# Substitutions in a minibinder against a spore germination domain

The surface covered in this study combines an exposed β-strand edge, neighbouring helices, and loops that mix aromatic and charged side chains. It belongs to an immunoglobulin-like domain of spore germination from Micrococcales, and the binder is a 66-residue miniprotein. All structures and binding outcomes here are computed predictions, not laboratory measurements.

Target sequence: MPGVGPRLYREFHRVTRTGDTVTTALTEMVTGRAVDPDYRTLWPSSTKVVSVNRTGPATLAVDLSRWATNLGSGFEAAAVQQLVYTATAADPSVTRVQVTVNRRVPPSGHLDLSAPQARAPALDTVANVWILAPEQGATVSSPVVVRVYGTGFEGNVPLRVFRGGTEVASTALTTMMGGFATAQTTMRLPAGSYELRAYNDNGRDATLQLWDTKAFTVR

Starting binder: DDVDFSDLDADSIEEADRRARELGERLGGNVFVKWKLNLEFQYADFAEHMSPEERAALEAFLAERR

The two are predicted to dock like this:
Amino acid sequence: MPGVGPRLYREFHRVTRTGDTVTTALTEMVTGRAVDPDYRTLWPSSTKVVSVNRTGPATLAVDLSRWATNLGSGFEAAAVQQLVYTATAADPSVTRVQVTVNRRVPPSGHLDLSAPQARAPALDTVANVWILAPEQGATVSSPVVVRVYGTGFEGNVPLRVFRGGTEVASTALTTMMGGFATAQTTMRLPAGSYELRAYNDNGRDATLQLWDTKAFTVR
Amino acid sequence: DDVDFSDLDADSIEEADRRARELGERLGGNVFVKWKLNLEFQYADFAEHMSPEERAALEAFLAERR
């Protein structure tokens, strides 16, 4: 089964620029700590961004000191897409990225990485659901704003709230099918510490797939 | 971190990208970096489609990164 691999999740980070914007963004991608402890990079933390050079009007060449993974095409594709999404978000004039490791095209049995890579479609690449609010570790007031970004069967995004491992509340939001949208609501919760869990309804067997969690405190 | 990122949320990833760049410019050229990560708890879904060698490599990768 080709192309099955992890999906990308997004965080926004403020960082002090230490060079050009793309180099800074890619350095944060490989070395920066995610706020959500469940979020990881597919690139080893020792990876260095060796160089970033424009090689065409909309193309960058990015050289790295380490290859991301050798776990198969799905993980290789996700690692490349992590880089491509990060670089093209940082510089809107860039649509394609040539990736090399120590000035060589990375080994892959499944992907033609000799060519510059563009963003793959979001429906194939990013998480089906992630929680936008509350942010990981947030302290908020009741009623708590809960906001998601997602897609799914009939646009359905079930949400469950846990306290100490016990479900204490639930709701659902409607986003979009065949595309992505944001959606939000509020939930009344007494003061305490909670975990919000966001699910994807696959539409086939009533099984809910967990896609994201956020821990938060209500004061 | 005292920056409110809720205004960056958008129905499309490209619009969120654009909003993040604008915010960085307003804050004196500080770069707003977004990056995407794999969630460890989805391991079972990935493992169903992997060879035994790939699963062992994934487990070692996840254990190393904690």

In the starting model, the binder's strand runs alongside target residues Y9 to V15. Its first helix lies against target F12, Y85 and A89, while its later helices reach target L42, L71 and F75. Each trial alters the parent, meaning the best design so far. Substitutions come in pairs, so their individual effects are generally unresolved.

## Trial 1: A16T/F32T

The binder is changed by A16T/F32T, and the predicted result is enhanced binding. In the first helix, threonine 16 settles against target R10 and F12, which alanine only grazes. On the strand, phenylalanine 32 rests on target R14, whereas threonine forms backbone hydrogen bonds with target H13 and touches V15, A25 and E28.

Threonine's β-branched side chain favors extended conformations, which plausibly helps the strands pair. The variant becomes the parent.

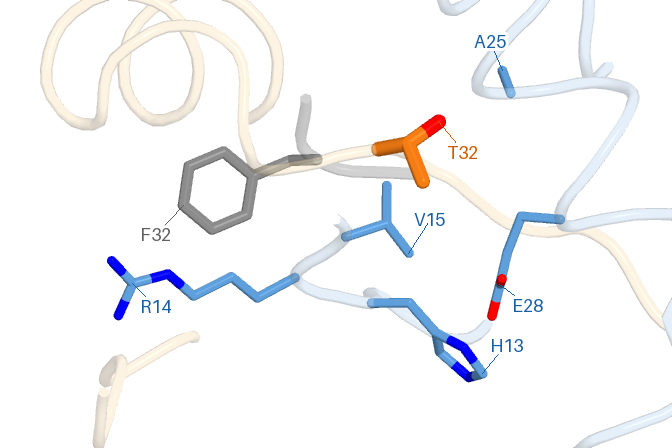
F32T with target H13, R14, V15, A25 and E28, showing the old side chain in gray, the new one in orange and target residues in blue. Throughout, dashed lines are the polar contacts of just the one model drawn; the discussion ignores those that don't recur across predictions.

## Trial 2: R21L/V33A

All told, the R21L/V33A variant is predicted to bind more weakly. Leucine at helix position 21 stays against target A90 and P92 but cannot supply arginine's hydrogen bond to the backbone of target A89. Alanine at strand position 33 still meets target R10 and F12 but falls short of A89.

Both substitutions thus loosen the hold on the same target residue, a likely source of the decline. Neither is kept.

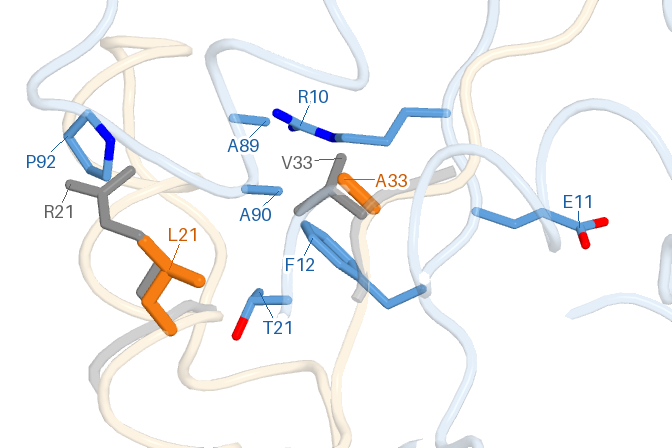
R21L and V33A near target R10, F12, A89, A90 and P92.

## Trial 3: K34S/L62T

When K34S/L62T is applied, predicted binding remains about the same. Serine 34 preserves the strand's backbone pairing with target E11 but gives up lysine's salt bridge to target E28 and hydrogen bonds to the adjoining loop. In the last helix, position 62 loses its backbone hydrogen bond to target R40.

These interactions appear dispensable, or else are offset by new contacts between binder L27 and target R14. The parent stands.

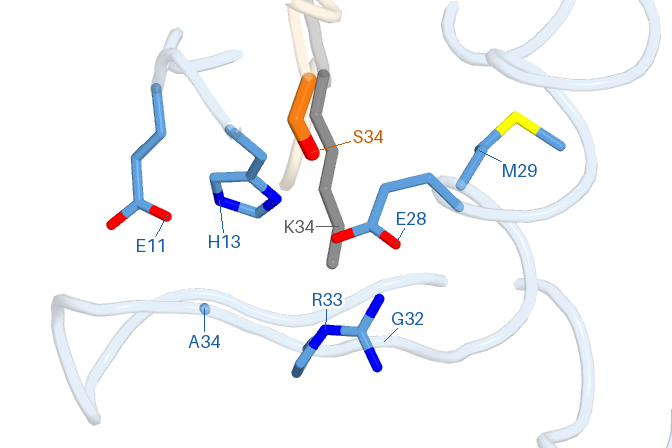
K34S near target E11, H13, E28, M29 and R33.

## Trial 4: A10F/F41L

A10F/F41L makes modelled binding weaker. Loop position 10, scarcely engaged as alanine, gains a backbone hydrogen bond to target Y149, but the new ring finds no packing partner. At loop position 41, leucine retains target L210 and D212 while losing D38, W211 and T213.

Nearby, binder D11 loses its hydrogen bond to the target T182 side chain, and binder I13 leaves target Y85. The bulky ring may disturb this region, although the leucine could also contribute. The pair is discarded.

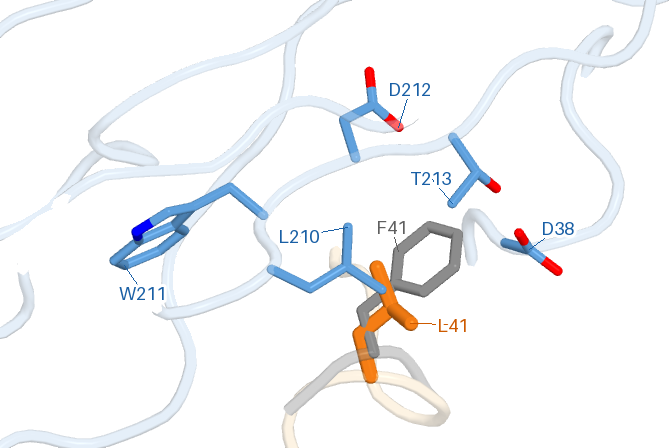
F41L near target D38, L210, W211, D212 and T213.

## Trial 5: D9E/F46I

For the D9E/F46I variant, binding to the target probably deteriorates. Glutamate at loop position 9 reproduces aspartate's salt bridge with target R10 and its contacts with F12 and L132. In the second helix, phenylalanine 46 covers target V4, G5 and P6, whereas isoleucine merely brushes target F75.

A flat ring suits an exposed glycine-proline segment, making its removal the likelier cause. The parent is retained.

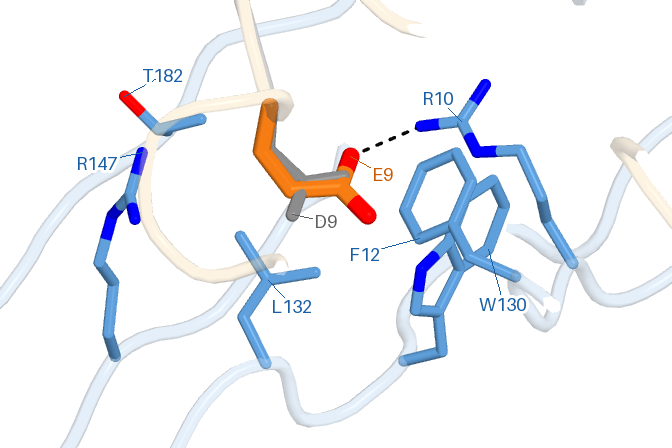
D9E near target R10, F12, L132 and R147.

## Trial 6: D11G/K36H

The binder is changed by D11G/K36H, with impaired binding as the computed outcome. Glycine at loop position 11 keeps the backbone hydrogen bond to target Y149 but loses aspartate's contact with A181 and hydrogen bonding to T182. Histidine 36 maintains strand pairing with target Y9, gives up lysine's bond to the target G32 backbone, and touches target E11 and R40.

Glycine removes a polar anchor and adds flexibility just before the first helix, either of which could be costly. Neither substitution is carried forward.

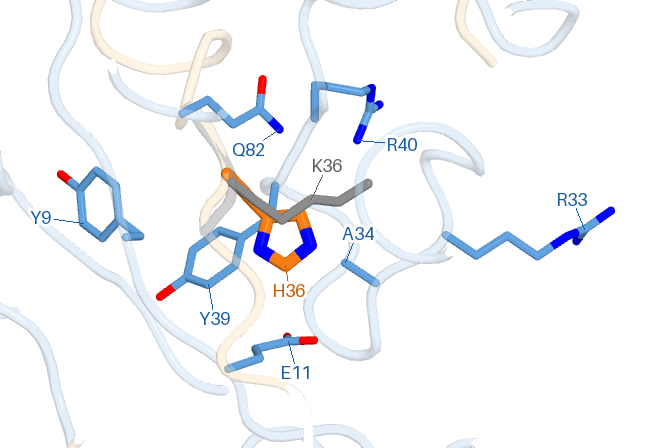
K36H near target Y9, E11, A34, Y39 and R40.

## Trial 7: D17E/L39F

Overall, the D17E/L39F variant is expected to bind more weakly. Glutamate at helix position 17 preserves the contact with target A89 and the salt bridge to R119. Phenylalanine at loop position 39 adds target L42 to leucine's partners, P6 and F75.

The losses lie elsewhere: binder E14 no longer pairs with target R119, and binder I13 leaves target Y85. The longer acid may unsettle the first helix despite conserving charge. The parent remains.

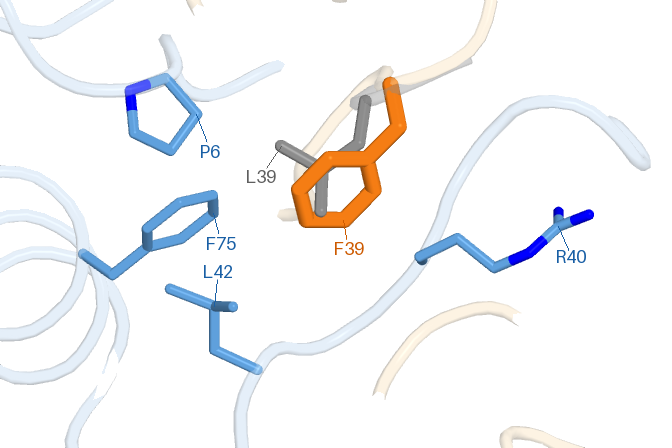
L39F near target P6, R40, L42 and F75.

## Trial 8: D11Q/A57K

When D11Q/A57K is applied, the modelled association weakens. Glutamine 11 keeps aspartate's contacts with target Y149, A181 and the T182 backbone, but not its hydrogen bond to the T182 side chain. Position 57, in the last helix, only skims target L71 with either residue.

Glycine and glutamine at position 11 both appear in poorer variants, suggesting that a short carboxylate fits best here, though neither is tested alone. The pair is dropped.

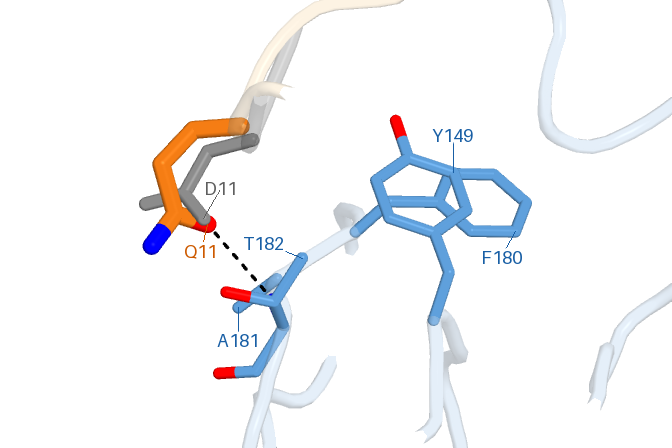
D11Q near target Y149, F180, A181 and T182.

## Trial 9: F5L/N38S

F5L/N38S lowers the predicted binding strength. In the opening loop, leucine 5 reaches target F12 but misses H13, and binder V3 parts from target R14. Serine 38, just past the strand, keeps asparagine's contacts with target Y9 and Y39 and hydrogen bonds to the target D38 backbone.

The smaller side chain at position 5 may leave the binder's N-terminus less firmly seated. The parent is unchanged.

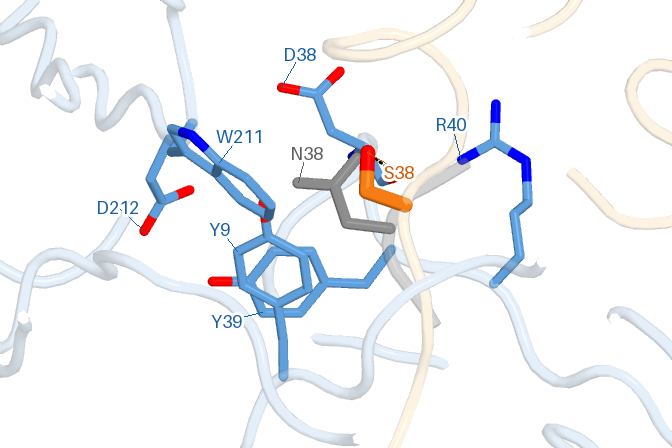
N38S near target Y9, D38, Y39 and R40.

## Trial 10: K34R/H49V

For the K34R/H49V variant, binding probably declines. Arginine 34 retains the backbone pairing with target E11 and the salt bridge to E28, while rearranging its hydrogen bonds to the adjoining loop. Loop position 49 makes no lasting contact with the target as either histidine or valine.

Binder T32 loses target V15 and binder F41 loses target W211, but the contacts offer no clear explanation. The variant is set aside.

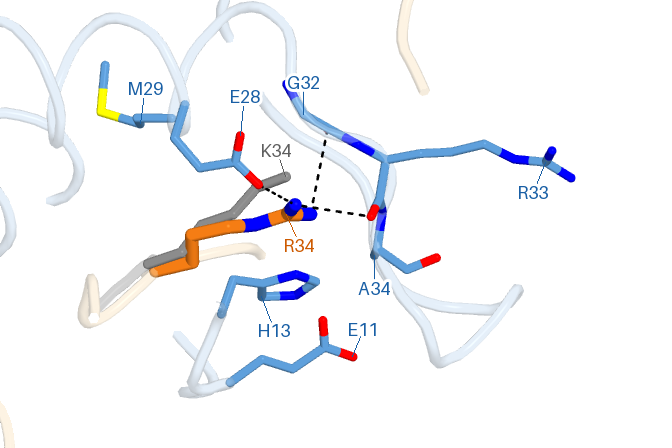
K34R near target E11, H13, E28, G32 and R33.

## Trial 11: K36T/L37A

The binder is changed by K36T/L37A, and the calculation indicates stronger binding. Threonine 36 keeps the backbone pairing with target Y9 and lies against Y39 and R40, relinquishing lysine's reach to G32 and A34. Alanine 37 loses target L8 but preserves contact with P6 and L42 and backbone pairing with R40.

Compact side chains may let this end of the strand sit more comfortably, with threonine again favoring extended geometry. Binder L27 also engages target R14. Both substitutions enter the parent.

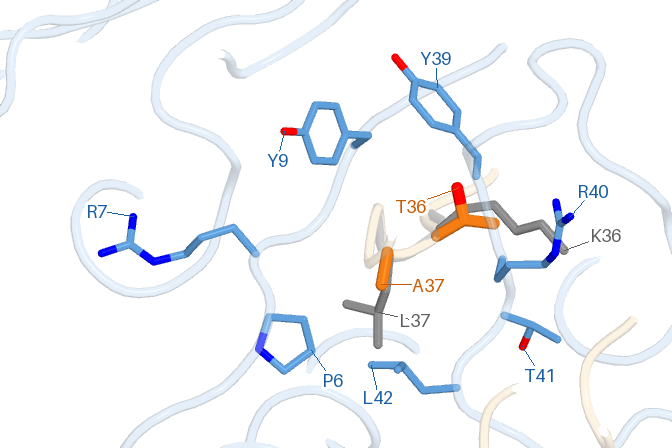
K36T and L37A near target P6, Y9, Y39, R40 and L42.

## Trial 12: A10N/V31S

All told, the A10N/V31S variant is predicted to bind far more weakly. Before and after, loop position 10 has only marginal contact with target Y149 and T182, and strand position 31 with the region around target R14. Elsewhere, binder E14 loses its salt bridge to target R119, and binder L27 separates from target R14.

Direct contacts hardly explain so large a fall. Valine 31 may support the binder's own fold, or position 10 may need to stay small, as the phenylalanine variant also hints. The parent stands.

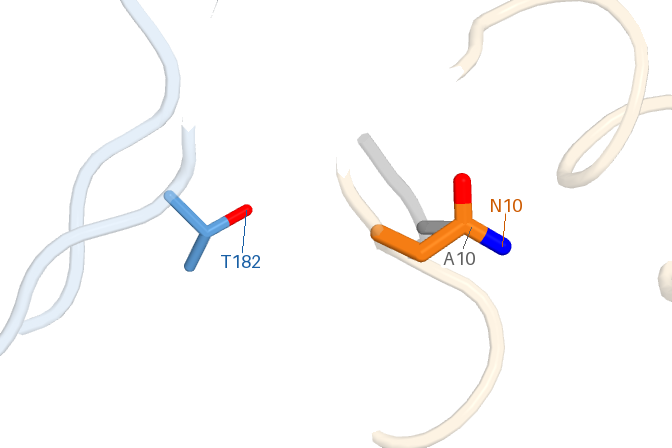
A10N near target T182.

## Trial 13: K34R/F41D

When K34R/F41D is applied, computed binding stays essentially level. Arginine 34 keeps the strand pairing and spreads over target E28, M29 and G32. Aspartate 41 loses target W211 and approaches the like charges of target D38 and D212, but hydrogen bonds to T213. Binder N38 gains hydrogen bonds to target W211 and D212.

The new polar interactions may balance the repulsion, and the ring at position 41 appears inessential. Neither substitution is adopted.

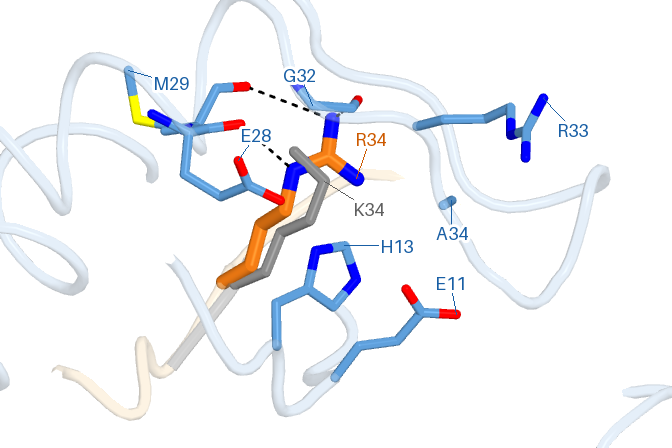
K34R near target E11, H13, E28, M29 and G32.

## Trial 14: V3I/D45E

V3I/D45E makes little difference to predicted binding. Isoleucine 3 rests against target R14 as valine does. In the second helix, aspartate 45 has no persistent partner, and glutamate only just reaches target Q209.

These conservative changes at the rim add almost no interface, and the parent is retained.

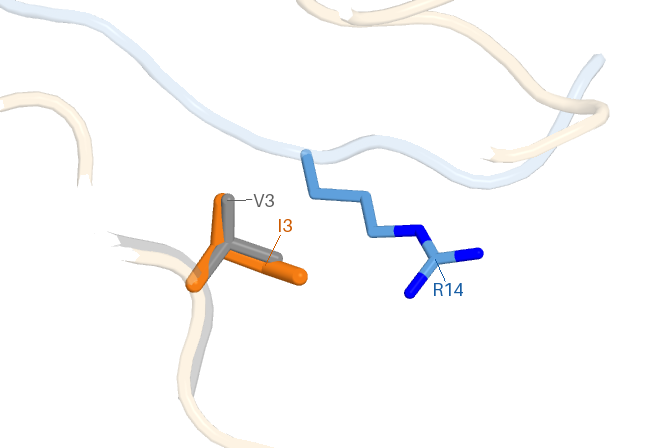
V3I beside target R14.

## Trial 15: N30S/F41G

For the N30S/F41G variant, binding to the target probably improves. Serine 30 keeps the strand's backbone pairing with target V15 while losing contact with T24. Glycine 41 abandons the ring's contacts with target L210 through T213 and scarcely meets D38.

Its neighbours gain, however: binder N38 hydrogen bonds to the target W211 backbone, and binder L39 pairs with the target D38 backbone. Glycine may permit a loop shape less accessible to phenylalanine, leucine or aspartate, although serine's share is unknown. Both substitutions are kept.

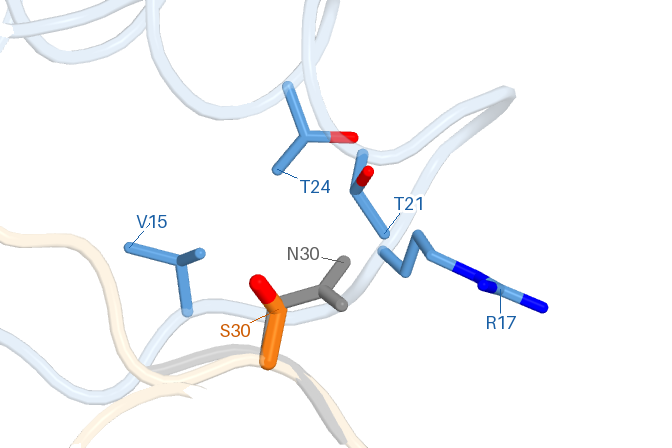
N30S near target V15, R17, T21 and T24.

## The resulting design

The best design overall carries A16T/N30S/F32T/K36T/L37A/F41G. It is predicted to bind far better than the starting binder, with a confidently modelled interface.

Final binder: DDVDFSDLDADSIEETDRRARELGERLGGSVTVKWTANLEGQYADFAEHMSPEERAALEAFLAERR

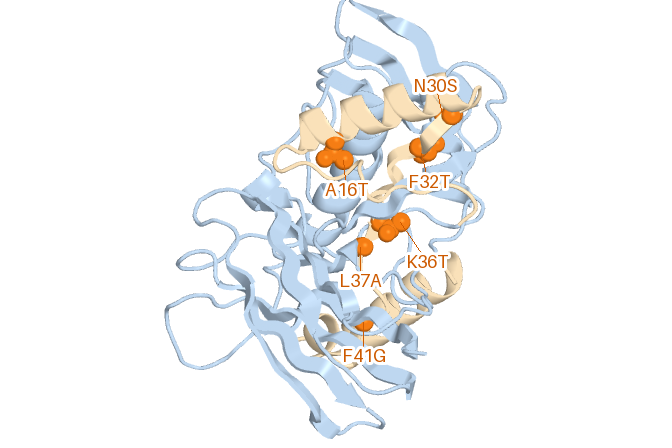
The final complex, with the target in pale blue, the binder in pale orange and side chains that differ from the start as orange spheres.

## What the target favors in a binder

The predictions favor a continuous strand partner, with binder positions 30, 32, 34, 36 and 37 pairing to target V15, H13, E11, Y9 and R40, respectively. Compact side chains suit much of this strand: serine at 30, threonine at 32 and 36, and alanine at 37. Binder V31 and V33 are best preserved, as is the untested W35, which lies among target Y85, V126 and W130. Glycine at 41 accompanies closer backbone pairing in the following loop.

Around the strand, the models favor aromatic rings at binder positions 5 and 46, against target F12/H13 and P6/F75, and threonine at 16 against target R10/F12. Binder D9 answers target R10, E14 and D17 answer target R119, D11 sits against target T182, and R21 bonds to the target A89 backbone.

Changes to avoid, with the caution that each is seen only in a pair, include enlarging position 10, replacing D11 or R21, trimming V31 or V33, and removing the rings at 5 and 46. Additional side-chain contact is not by itself a guide to better predicted binding on this surface.